The target is a DUF3828 domain-containing protein.

Target sequence: MRKLFPLLLLATALHQPLALADCTSSPKPVAEAFYNWYLESFSNEKDPITDDLPHLQQYVTEALIGRIKKQMSSPEGLEEDYFLKTQDYMDEWLTRIKVSEPQVQGTSARESVTLGNTPDTTQIVDLLLVKDKGCWKINEVLATTDQSE

Starting binder: RRVVILALTAPGGRPGTLTAVQRARAGRFSIRLSLRFPDDPDPAPRPIAEVERDDGRPYVKIRAKFLDDDTLRVDLFDADGDVEELVVDLDQ

The structures and every effect on binding described here are computed predictions, and none has been measured.

How does L6I+I62L fare against the starting binder, which serves as the template until something beats it? The binder's L6, on strand 1, rests against target E79 and Q87, and its I62, on strand 5, makes a backbone hydrogen bond to Q87.

Predicted affinity decreases sharply, and the variant cannot be placed reliably on the target. Both swaps only move a branch point, so shape may matter near target Q87, though either could be responsible.

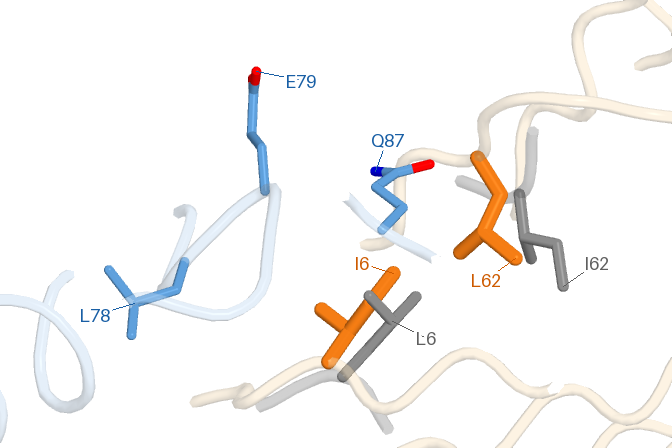
L6I+I62L near target L78, E79 and Q87, with old side chains in gray, new ones in orange and target residues in blue. Throughout, dashed lines are the polar contacts of just the one model drawn; the text follows the consensus of the predictions, so the two can differ.

What does A7M+K61T+R63H do? Binder A7 lies against target M72, K61 grazes target Q87, and R63 forms a salt bridge with target E79.

This trial scores far below the template, with no dependable binding mode. Histidine is shorter than arginine and mostly uncharged, so weaker pairing with E79 is one plausible cost.

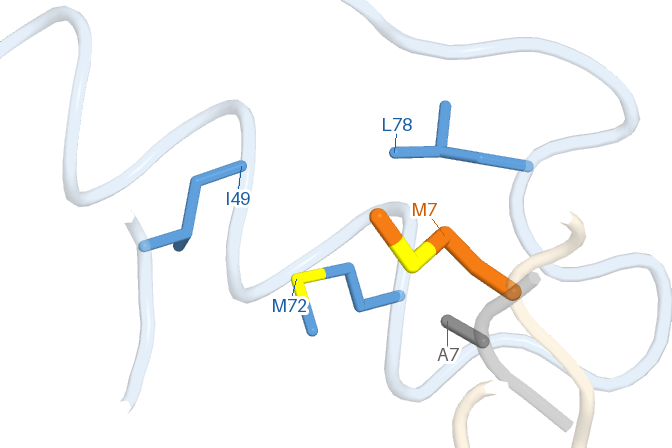
A7M beside target I49, M72 and L78.

What about R32K+I62L+R63K? Binder R32, on strand 3, and R63 form salt bridges with target E45 and E79, respectively, while the I62 backbone bonds to target Q87.

The combination is computed to be very unfavorable. Binder L62 keeps the backbone bond, but K32 has no lasting contact, K63 only brushes E79, and binder L6 loses Q87. Charge alone seems insufficient here, perhaps because lysine lacks arginine's reach and broad hydrogen-bonding tip.

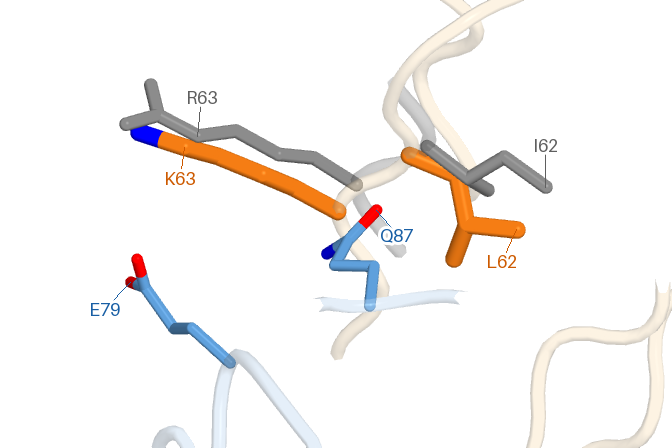
I62L+R63K with target E79 and Q87.

What happens with I5E+T17R+D75R? Binder I5 sits against target F42 and D47, T17 on strand 2 skims D47, and D75 on strand 6 has no stable contact.

The swaps are predicted to be very harmful, and the binder's placement becomes uncertain. A likely cause is the glutamate, which would put a negative charge beside an aromatic ring and an aspartate, although the new arginines may contribute.

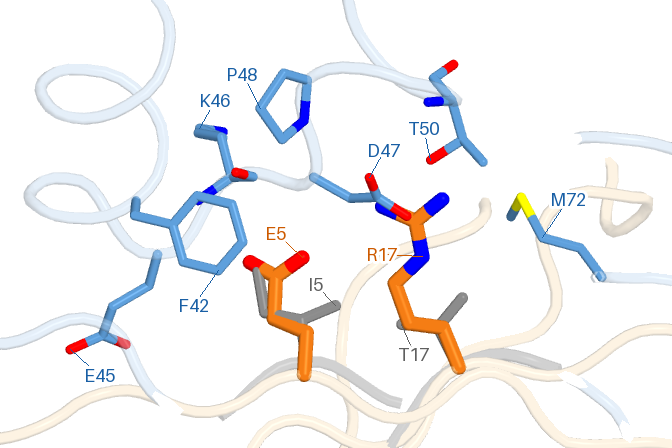
I5E+T17R, laid onto the template's pose, with target F42, E45, K46, D47, P48, T50 and M72.

How does V3L+K61R+R63Y compare? Binder V3 touches target Y89 and pairs with it backbone to backbone, K61 lies at the edge of target Q87, and R63 pairs with target E79.

The variant scores well below the template and yields no trustworthy complex. Tyrosine cannot form the salt bridge, and leucine favors a strand less than valine does, so either change might explain the drop.

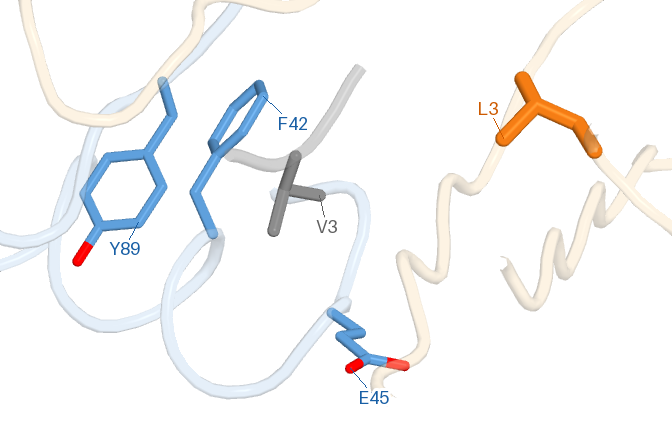
V3L, laid onto the template's pose, near target F42, E45 and Y89.

What follows from R1E+R32K+P38Y? Binder R1 hydrogen-bonds to the backbones of target S43 and D91 and forms salt bridges with target E45 and D91. R32 also pairs with E45, while P38, in a loop, makes no consistent contact.

Predicted affinity decreases steeply, and no arrangement of the two proteins is convincing. Reversing a charge between acidic target residues probably turns attraction into repulsion, though this trial does not separate that from the other swaps.

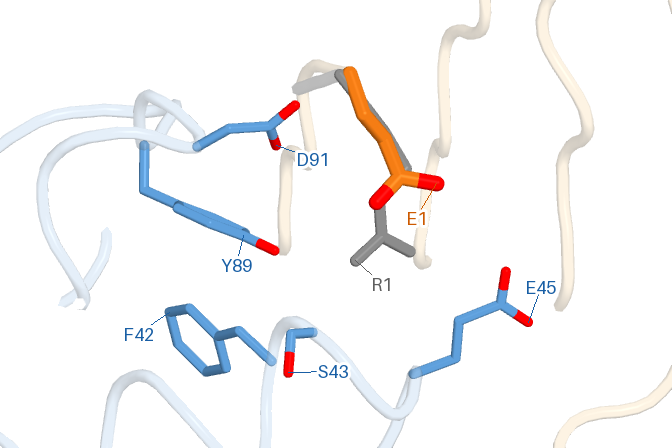
R1E among target F42, S43, E45, Y89 and D91.

What is the effect of R2Y+V60S? Binder R2 forms a salt bridge with target D88 and leans on target M90, while V60, on strand 5, has no regular contact with the target.

The pair is computed to be unfavorable, and the binder shifts. Its Y2 hydrogen-bonds to target Q87 and lies against D88. Binder R1 leaves S43 and E45 for D88 and the Y89 backbone, and the V3 backbone gains a bond to D88. Losing the charge at position 2 may draw R1 away from its former partners.

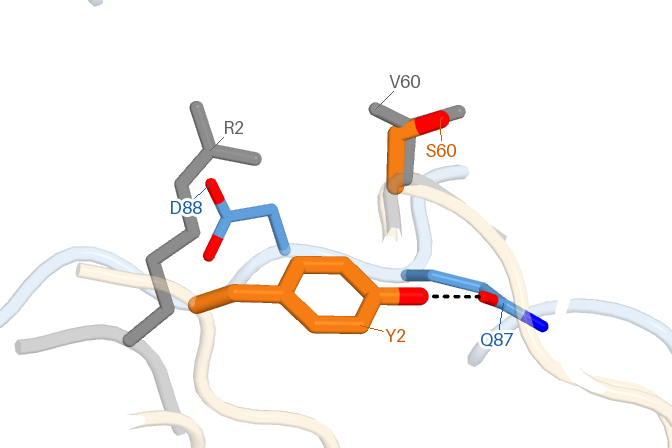
R2Y+V60S, with the old binder laid onto the new pose, near target Q87 and D88.

Where does V3L+A7S land? Binder V3 pairs with target Y89, and A7, further along strand 1, touches target M72.

It scores far below the template. Binder L3 keeps Y89 and reaches target F42 and E45, while S7 keeps M72 and hydrogen-bonds to target D47. However, binder R1 loses its backbone bond and close fit with D91, and V4 loses D88. The larger leucine may unseat the start of the strand, outweighing the added contacts.

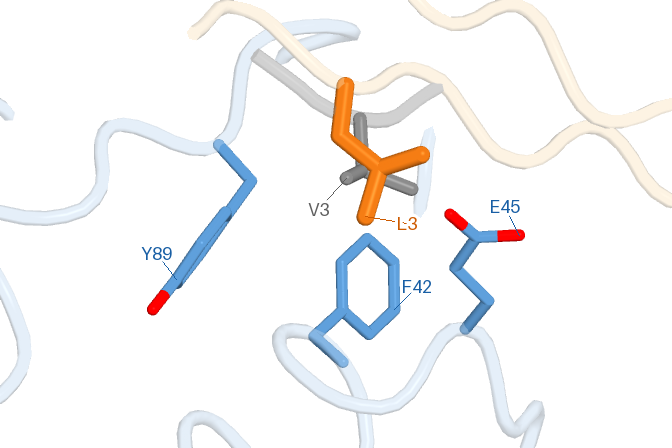
V3L next to target F42, E45 and Y89.

What comes of R1S+R2V+V4T? Binder R1 engages target S43, E45 and D91, R2 engages D88 and M90, and V4 rests on Q87 and D88.

The set is predicted to be highly harmful, leaving no credible docked structure. Removing both arginines probably deprives this acidic stretch of the target of its countercharges, and the threonine's own effect cannot be read.

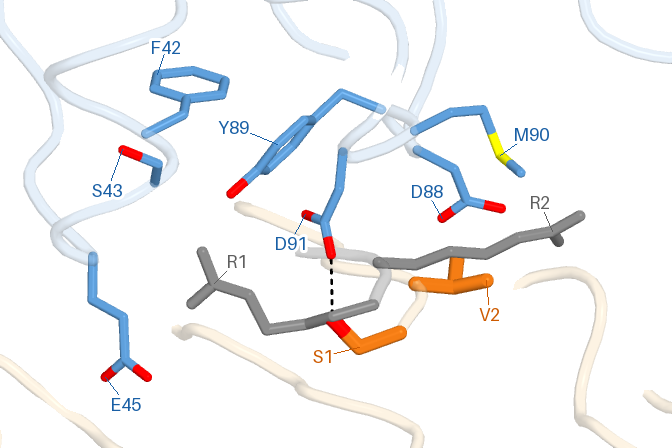
R1S+R2V with target F42, S43, E45, D88, Y89, M90 and D91.

How does R1K+L6F+T9L turn out? Binder R1 pairs with target E45 and D91, L6 lies against E79 and Q87, and T9 makes only glancing contact with M72, S73 and S74.

There is a large decrease in predicted affinity, and the binding mode is unresolved. Lysine preserves the charge, so a poor fit at position 6 or 9 seems more likely, but no contacts are available to confirm it.

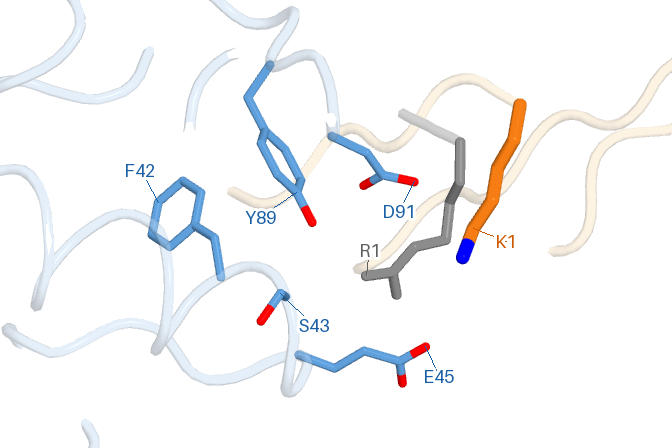
R1K near target F42, S43, E45, Y89 and D91.

What does A7Y+T9V bring? The small binder residue A7 touches only target M72, and T9 skims target M72, S73 and S74.

Predicted affinity increases, and this variant becomes the template. Binder Y7 hydrogen-bonds to target D47, fits against D47, M72 and L78, and pairs its backbone with L78, while V9 settles on S73. Elsewhere, binder V3 gains target F42 and binder R23 forms a salt bridge with E45. Tyrosine plausibly suits this mixed surface by offering both a nonpolar ring and a hydroxyl, whereas the methionine and serine tried here each offer only one kind of chemistry. The gain still belongs to the two swaps together.

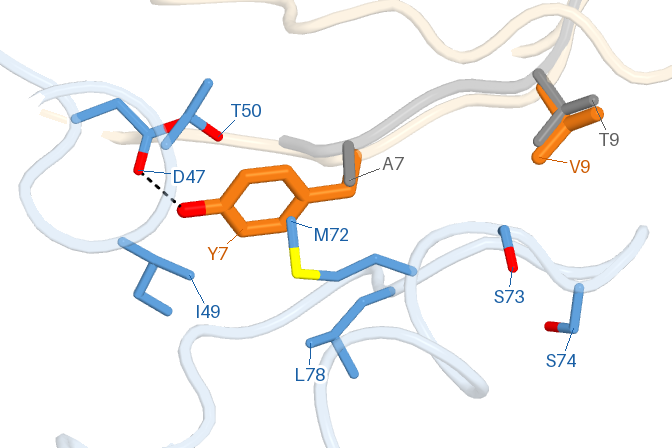
A7Y+T9V with target D47, I49, T50, M72, S73, S74 and L78.

How does the new template respond to R1K+I5M? Binder R1 holds target S43, E45 and D91, and I5 rests against target F42 and D47.

The pair is predicted to be harmless but no real help, so it is not kept. Binder K1 retains the E45 salt bridge and the bonds to the S43 and D91 backbones, without a salt bridge to D91. M5 keeps F42 and D47 and extends to target E45 and K46. Preserving a positive charge and a nonpolar side chain appears sufficient here.

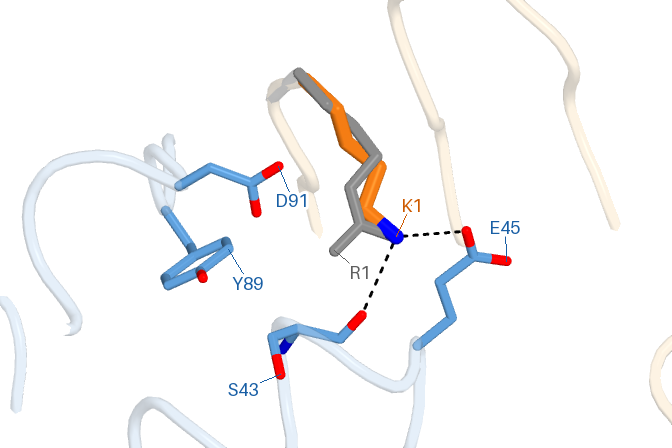
R1K beside target S43, E45, Y89 and D91.

What about I5E+V9A? Binder I5 contacts target F42 and D47, and V9 contacts target S73.

This is computed to be strongly unfavorable, with no reliable placement of the binder. Glutamate at position 5 again accompanies a large drop while methionine can be tolerated, which suggests that an acid is unwelcome beside F42 and D47. Trimming V9 may add to the cost.

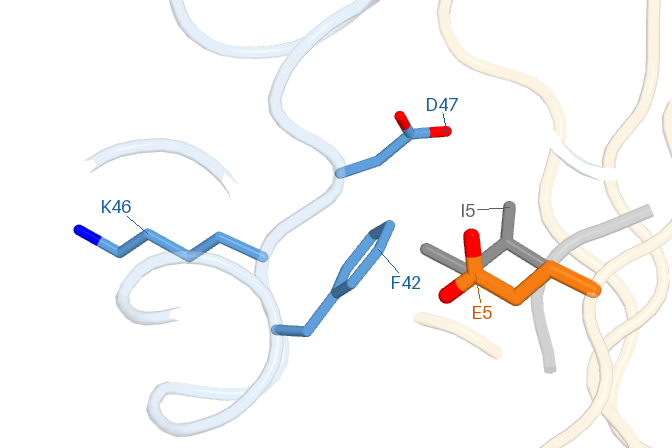
I5E near target F42, K46 and D47.

What results from R1K+V4T+T19I? Binder R1 engages target S43, E45 and D91, V4 lies against target Q87 and D88, and T19, on strand 2, has no persistent contact.

The variant scores above the template and replaces it, carrying all three swaps forward. Binder K1 keeps the E45 salt bridge and the bonds to the S43 and D91 backbones. T4 stays against Q87 and hydrogen-bonds to D88, I19 just reaches E45, and binder P38 loses a contact with target T50. Threonine may help by adding a hydroxyl to valine's strand-friendly shape, but no trial isolates it. Its earlier poor showing came with the loss of R1 and R2.

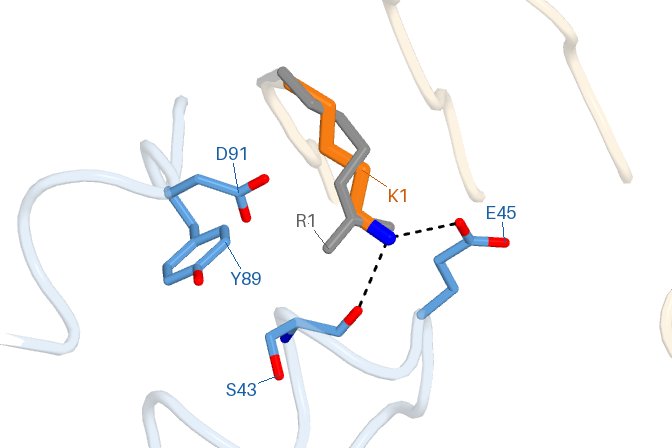
R1K with target S43, E45, Y89 and D91.

What does I5L+V9I+R23I do to this template? Binder I5 touches target F42 and D47, V9 touches target S73, and R23, on strand 2, forms a salt bridge with target E45.

Predicted affinity is essentially unchanged, and the template stays. Binder L5 and I9 keep the same partners, while I23 makes no lasting contact. Binder V3 gains E45 and P38 regains target T50. The salt bridge from position 23 therefore looks dispensable, unless the other changes offset its loss.

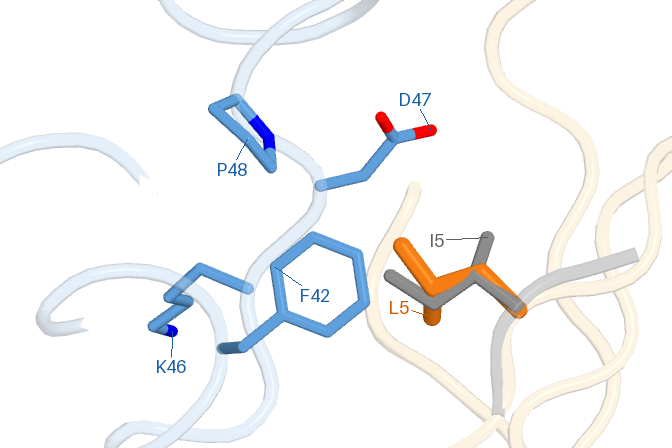
I5L beside target F42, K46, D47 and P48.

How does V3I+I5M+R36F fare? Binder V3 sits against target F42 and Y89, I5 against F42 and D47, and R36, on strand 3, forms a salt bridge with target D51.

These swaps are predicted to be very harmful. Binder I3 keeps valine's contacts and M5 again spreads to target E45 and K46, but F36 gives up the salt bridge and only grazes target T50. Since I5M was tolerated earlier, the lost charge pair or extra bulk at position 3 is the likelier cause.

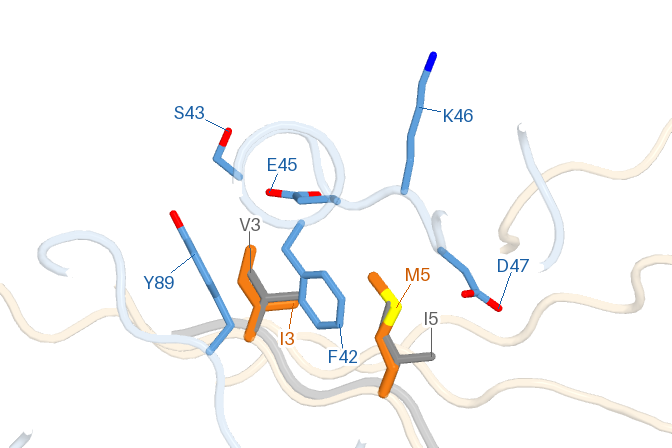
V3I+I5M with target F42, S43, E45, K46, D47 and Y89.

What happens with V3A+R23S? Binder V3 contacts target F42 and Y89, and R23 pairs with target E45.

The result scores far below the template. Binder A3 keeps Y89 but loses F42, S23 has no stable contact, and binder T4 trades its hydrogen bond to D88 for one to the Q87 backbone. Because R23 could be replaced earlier at little predicted cost, the likelier problem is that alanine is too small to reach F42.

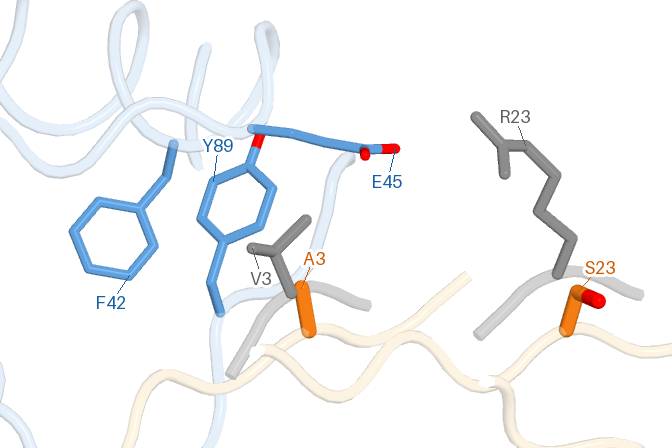
V3A+R23S near target F42, E45 and Y89.

The best design overall carries R1K+V4T+A7Y+T9V+T19I. It is predicted to bind far better than the starting binder, and its modelled interface is confident.

Final binder: KRVTILYLVAPGGRPGTLIAVQRARAGRFSIRLSLRFPDDPDPAPRPIAEVERDDGRPYVKIRAKFLDDDTLRVDLFDADGDVEELVVDLDQ

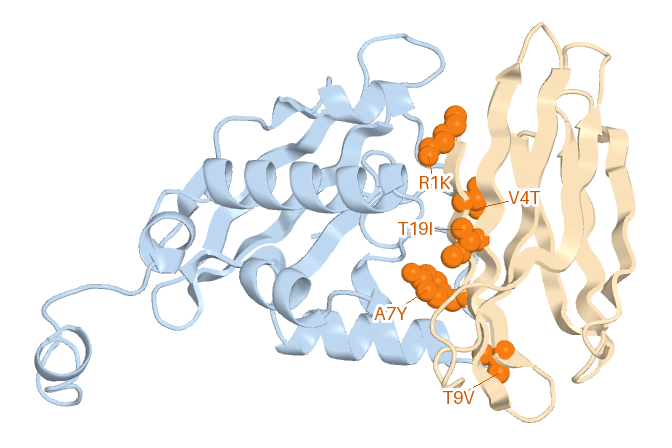
The whole final complex, with the target in pale blue, the binder in pale orange and side chains that differ from the start as orange spheres.

The predictions favor a binder whose first strand carries the interface, with backbone bonds from positions 1, 3 and 7 to target D91, Y89 and L78. They favor lysine or arginine at position 1 for target E45, and arginine at 2 for D88. Valine suits position 3, against F42 and Y89, and threonine at 4 can bond to D88. Position 5 accepts isoleucine, leucine or methionine beside F42 and D47, and leucine at 6 covers E79 and Q87. Tyrosine at 7 spans D47, M72 and L78, with valine or isoleucine at 9 against S73. Beyond that strand, the favored designs keep arginines at 36 and 63 for target D51 and E79, and the backbone bond from 62 to Q87.

The predictions argue against acids at binder positions 1 and 5, replacing the arginines at 2, 36 or 63, resizing V3 and reshaping L6. Because every trial combines swaps, each of these preferences is an inference rather than an isolated effect.